Mutating a minibinder against Fido

The target is Fido, a protein-threonine AMPylation protein from Bacteroidota.

Target sequence: MHAELLLIHPFREGNGRTARILANLMSRKAGYGSLKFEKIRNNEFEDYILAVQATANNEYNLMEKFITFIFPD

Starting binder sequence: SEELERLKRLFRAAVETGDPEKIREFVEPMKEFLKSISPRAFKRFLLEMFGVYAEEAGKNPNLASILYRIADKLEQ

All structures and binding outcomes here are computed predictions, and none has been tested by experiment.

1. Mutating binder Lys43 to Leu, Phe50 to Asn and Leu74 to Pro is predicted to be highly detrimental to binding, relative to the starting design. Lys43 originally rests on target Ile67 and Phe71, Phe50 on target Phe37, Met63 and Ile67, and Leu74 on target Met26. The variant cannot be placed reliably, but a polar side chain in a nonpolar patch and a proline in helix 4 are both plausible causes. The starting design stays.

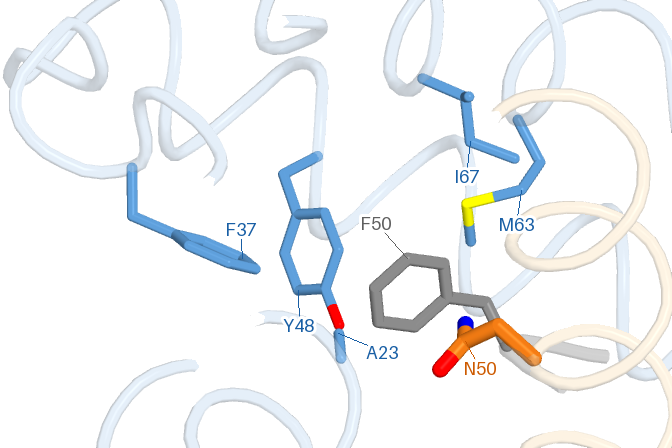
Binder Phe50 to Asn is overlaid on the earlier pose, with the old side chain gray, the new one orange, and target residues including Phe37, Met63 and Ile67 blue. Throughout, dashed lines are the polar contacts of just the one model drawn; some don't hold up in repeat predictions, and the text doesn't count them.

2. With Met49 to Tyr installed in helix 3, the design is expected to be a superior binder. Tyrosine keeps methionine's contacts with target Leu22, Ala23 and Met26, and also packs against target Ala19 and hydrogen-bonds to its backbone. A ring with a polar tip may suit this spot, where small alanines leave the backbone accessible. Tyr49 is carried forward.

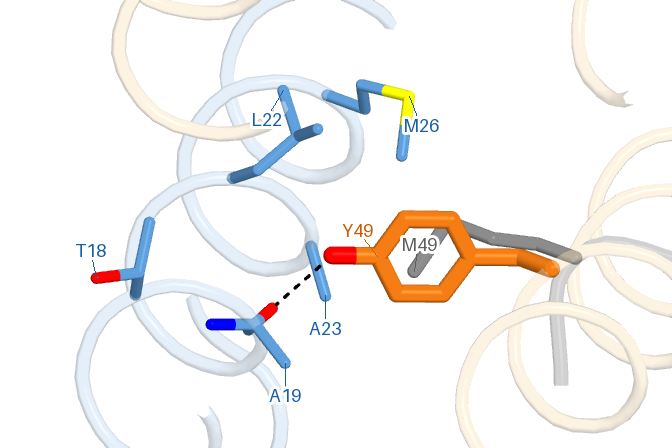
Binder Met49 to Tyr is shown beside target Ala19, Leu22, Ala23 and Met26.

3. Judged against the best design so far, Phe42 to Glu, Ala64 to His and Leu67 to Ile together confer greatly diminished predicted binding and are discarded. Phe42 lies against target Met26, Ser27, Tyr32 and Phe71, Ala64 against target Asn15, and Leu67 against target Thr18, Ala19 and Leu22. No dependable complex emerges after mutation. A charge in Phe42's largely nonpolar site could be costly, although the other mutations may contribute.

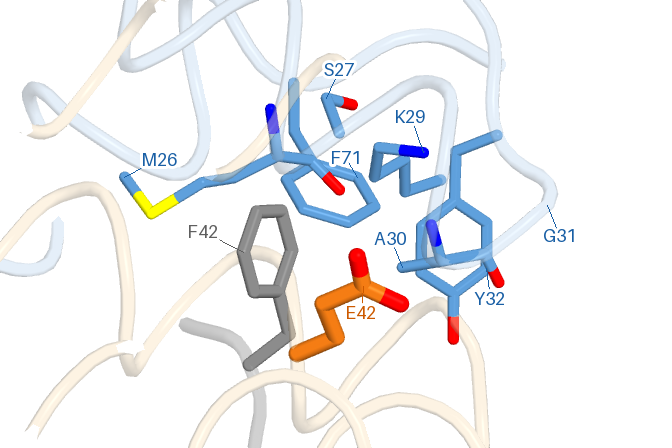
Binder Phe42 to Glu is overlaid on the earlier pose near target Met26, Ser27, Tyr32 and Phe71.

4. The binder carrying Leu47 to Ala and Tyr68 to Arg is predicted to outperform the best design so far. In helix 3, Leu47 touches target Tyr60 and Glu64, whereas alanine touches target Met63 and Glu64. In helix 4, arginine only grazes target Thr18, tyrosine's packing partner. Binder Phe50 also gains contact with target Ala23, so the smaller residue may let helix 3 settle differently. Neither mutation is tested alone, and both are kept.

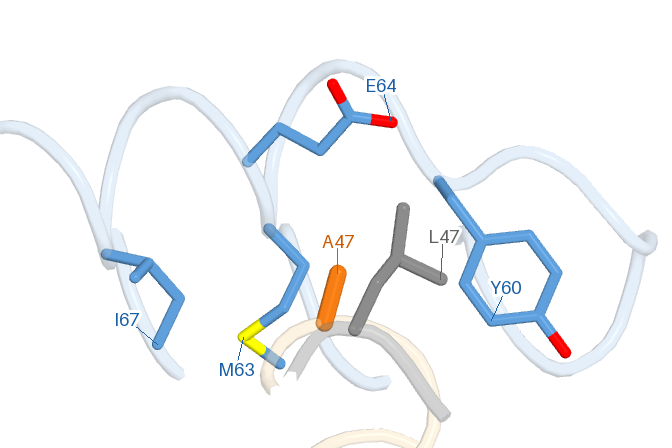
Binder Leu47 to Ala is shown with target Tyr60, Met63, Glu64 and Ile67.

5. Leu34 to Phe with Tyr49 to Leu appears inconsequential for predicted binding. In helix 2, phenylalanine meets target Met26, Lys29 and Ala30 just as leucine does. Leu49 trades tyrosine's contacts, including the hydrogen bond to target Ala19, for target Met26. That bond therefore seems dispensable in this combination. Neither mutation is adopted.

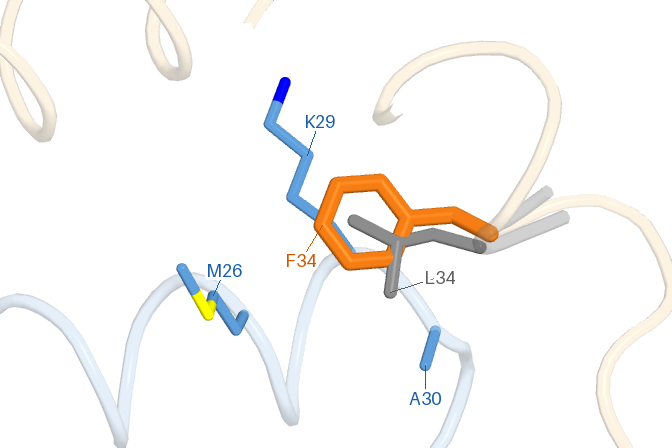
Binder Leu34 to Phe is shown with target Met26, Lys29 and Ala30.

6. Leu34 to Asn, Leu67 to Arg and Glu75 to Ile are predicted to be strongly detrimental relative to the best design so far, and are dropped. Asn34 hydrogen-bonds to the backbone of target Lys29 but loses target Met26. Arg67 gives up target Thr18, Ala19 and Leu22, Ile75 leaves target Leu25, and the binder shifts position. The lost nonpolar packing probably outweighs the new bond.

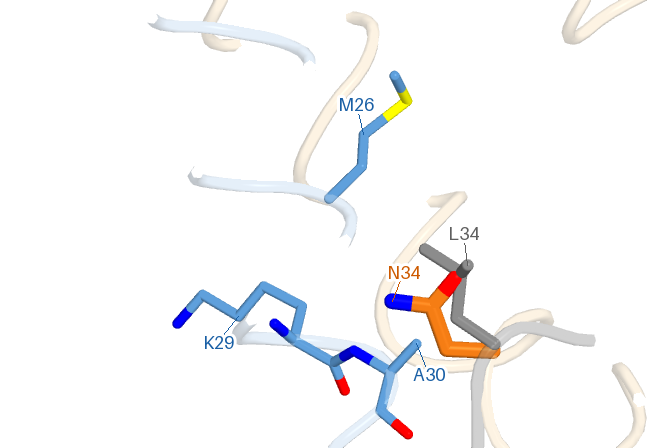
Binder Leu34 to Asn is shown with target Met26, Lys29 and Ala30.

7. With Ile37 to Phe and Ala71 to Met installed, the design is expected to be a roughly equivalent binder. Methionine reaches target Ile21, Leu22 and Leu25, a patch that alanine scarcely meets. In the binder's loop, Phe37 leans on target Ala30 and Tyr32 but loses the backbone hydrogen bond to the latter. Gain and loss may cancel, and neither mutation is kept.

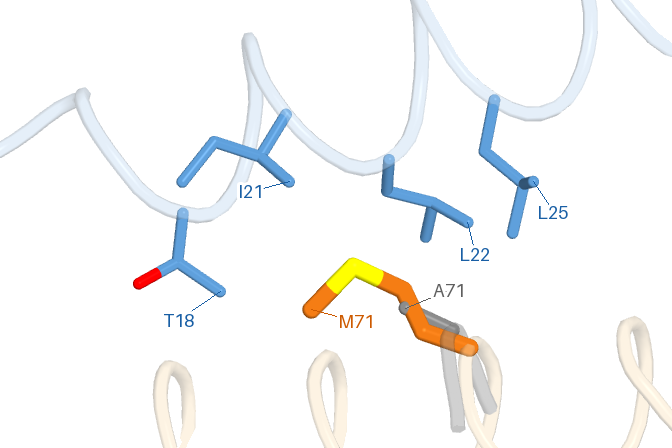
Binder Ala71 to Met is shown with target Ile21, Leu22 and Leu25.

8. Judged against the best design so far, Phe45 to Pro with Ile70 to Val confers much weaker predicted binding and is discarded. Phe45 normally covers target Met26, and Ile70 target Leu22, but the variant has no trustworthy placement. Proline both removes the aromatic ring and may distort helix 3, making it the likelier cause.

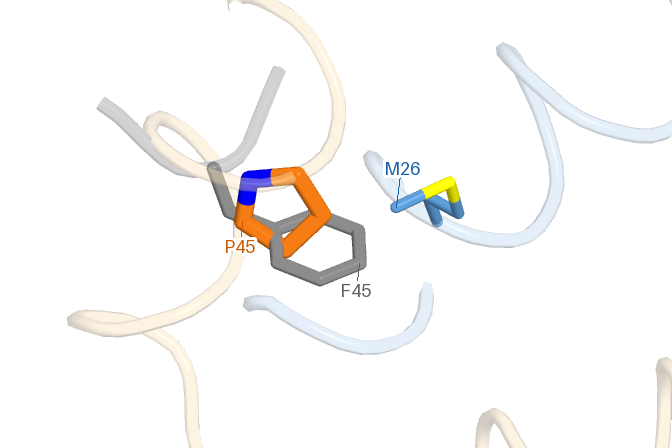
Binder Phe45 to Pro is shown beside target Met26.

9. The binder carrying Arg68 to Leu and Ile70 to Val about matches the best design so far in computed binding. Leu68 sits against target Thr18, which arginine only brushes, and Val70 retains target Leu22. Tolerance of valine here supports proline as the problem in round 8, and arginine seems inessential at position 68. The pair is not adopted.

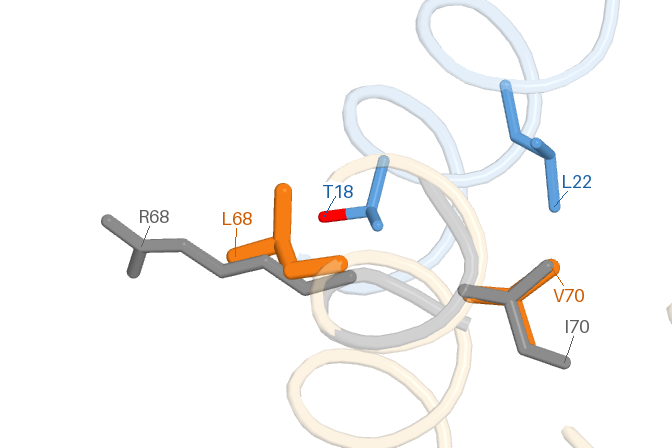
Binder Arg68 to Leu and Ile70 to Val are shown with target Thr18 and Leu22.

10. Leu46 to Ala, Ala47 to Leu and Phe50 to Val appear severely detrimental to predicted binding and are dropped. Position 46 loses target Leu35 while keeping target Ile67. Phe50 spans target Phe11, Ala23, Phe37, Met63 and Ile67, of which valine reaches only Met63. Leu47 adds contacts with target Tyr60 and Ile67, but these apparently cannot offset a hollowed hydrophobic center.

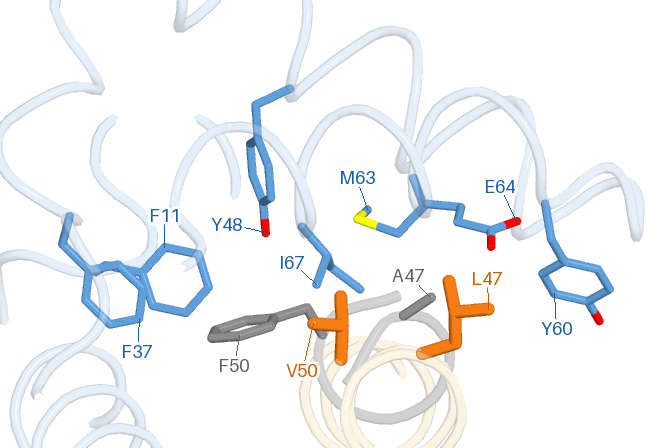
Binder Phe50 to Val and Ala47 to Leu are shown with target Phe11, Phe37, Tyr60, Met63 and Ile67.

11. Lys43 to Met, Ala47 to Lys and Glu55 to Leu are predicted to be detrimental relative to the best design so far, and are set aside. Met43 keeps target Ile67 and Phe71 and adds target Thr68, while Lys47 forms a salt bridge with target Glu64. Position 55 makes no lasting contact either way. Binder Phe50 loses target Ala23, but the contacts do not clearly explain the decline.

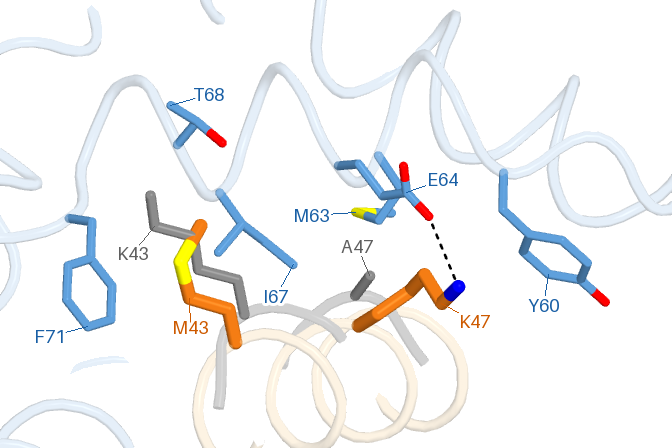
Binder Ala47 to Lys and Lys43 to Met are shown with target Glu64, Ile67, Thr68 and Phe71.

12. With Tyr49 to Ile, Phe50 to Asp and Val52 to Tyr installed, the design is expected to be an inferior binder and is not kept. Ile49 loses target Ala19, Leu22 and Ala23, and position 52 remains without a steady partner. Asp50 hydrogen-bonds to target Tyr48 and retains target Met63 but abandons the rest of phenylalanine's pocket. A small charged group probably fills this nonpolar space poorly.

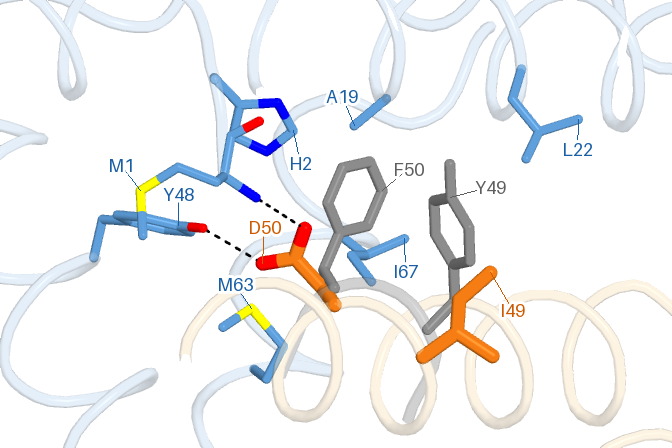
Binder Phe50 to Asp and Tyr49 to Ile are shown with target Ala19, Leu22, Tyr48 and Met63.

13. Judged against the best design so far, Ser38 to Asp with Phe45 to Val confers sharply diminished predicted binding and is discarded. The loop residue Ser38 only skims target Tyr32, while Phe45 rests on target Met26. The variant yields no reliable complex. Together with round 8, this suggests that the ring at position 45 matters, although neither round isolates it.

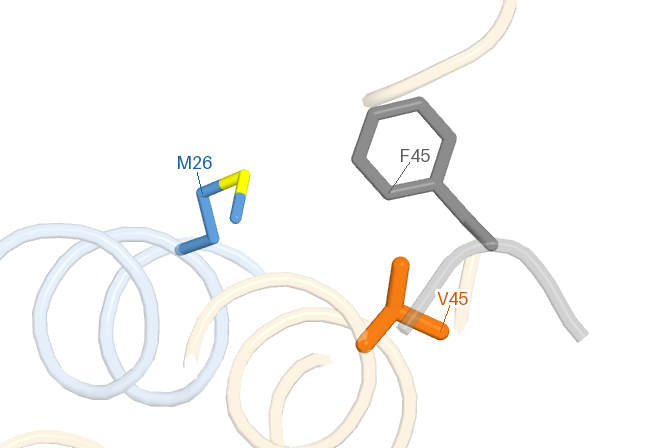
Binder Phe45 to Val is overlaid on the earlier pose beside target Met26.

14. The binder carrying Phe42 to Leu, Glu48 to Val and Ala71 to Val is predicted to outperform the best design so far. Leu42 releases target Met26 but keeps target Ser27, Tyr32 and Phe71. Val48 replaces a charged group against target Tyr60, and Val71 fits against target Ile21, Leu22 and Leu25. Better nonpolar matching may explain the gain, though Met71 reaches the same patch in round 7 without net benefit. All three mutations are carried forward.

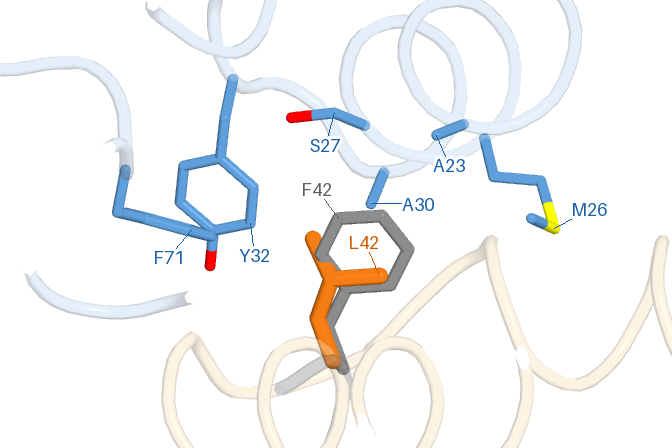
Binder Phe42 to Leu is shown with target Met26, Ser27, Tyr32 and Phe71.

15. Ile37 to Thr with Leu74 to Met appears to make little difference to predicted binding. Threonine loses the backbone hydrogen bond to target Tyr32 and most of the contact with target Ala30. Methionine preserves leucine's packing against target Leu25 and Lys29 and its backbone hydrogen bond to the latter. Both positions seem tolerant, and neither mutation is adopted.

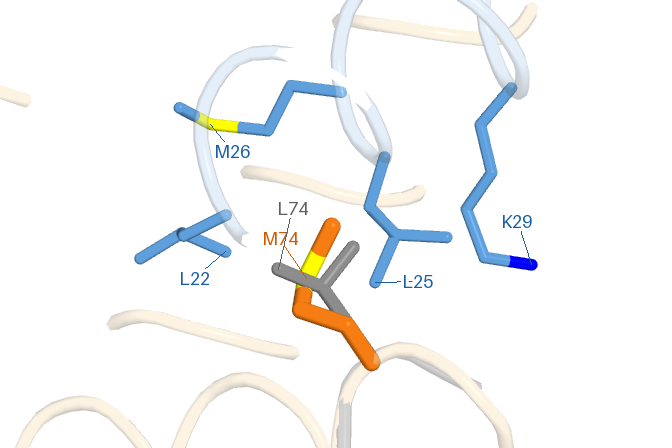
Binder Leu74 to Met is shown with target Leu25 and Lys29.

16. Arg44 to Glu, Ala54 to Gly and Leu63 to Phe are predicted to be about neutral relative to the best design so far. Glu44 brings a like charge near target Glu64, which arginine lightly touches, and Phe63 loses target Asn15. Gly54 exchanges packing against target Val52 for a backbone hydrogen bond to target Tyr48, and binder Phe50 gains a similar bond. These effects may balance, and the mutations are not kept.

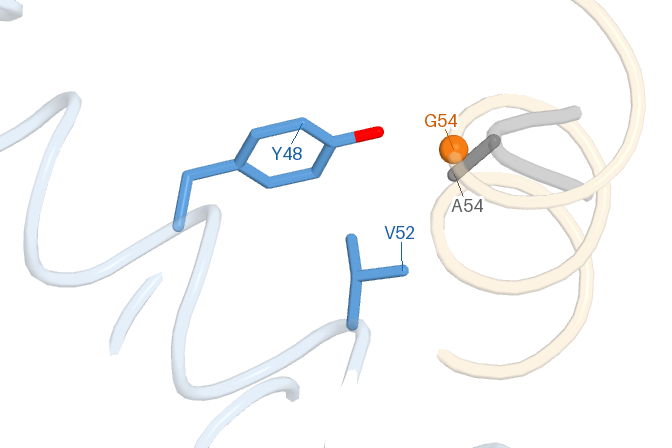
Binder Ala54 to Gly is shown with target Tyr48 and Val52.

The best design overall comes from round 14 and is predicted, with a confidently modelled interface, to bind far better than the start. It carries Phe42 to Leu, Leu47 to Ala, Glu48 to Val, Met49 to Tyr, Tyr68 to Arg and Ala71 to Val.

Final binder sequence: SEELERLKRLFRAAVETGDPEKIREFVEPMKEFLKSISPRALKRFLAVYFGVYAEEAGKNPNLASILRRIVDKLEQ

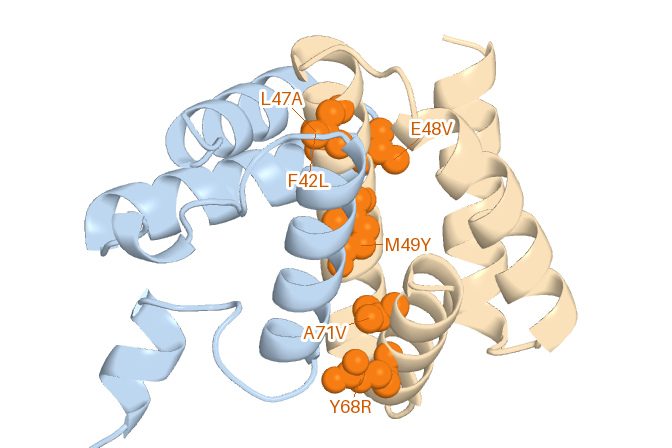
The final complex shows the target in pale blue and the binder in pale orange, with side chains that differ from the start as orange spheres.

The predictions favor a largely hydrophobic face centered on binder helix 3, though most of the evidence comes from grouped mutations. They favor a large aromatic at position 50 for the pocket around target Phe37, Met63 and Ile67, leucine at 46 for target Leu35, and phenylalanine at 45 over target Met26. Position 42 suits leucine or phenylalanine, position 49 prefers tyrosine to methionine, and alanine at 47 and valine at 48 accompany predicted gains. Nonpolar side chains at binder positions 34, 67, 70 and 71 complete the cover of the target helix bearing Leu22 and Met26. Binder Tyr53 hydrogen-bonds to the backbone of target Gly16 but is never varied.

The predictions disfavor designs that put proline in the contacting helices, shrink positions 45, 46 or 50, or place polar or charged groups at 34, 42, 50 or 67. In these models, a new hydrogen bond does not rescue a design that gives up its central nonpolar packing.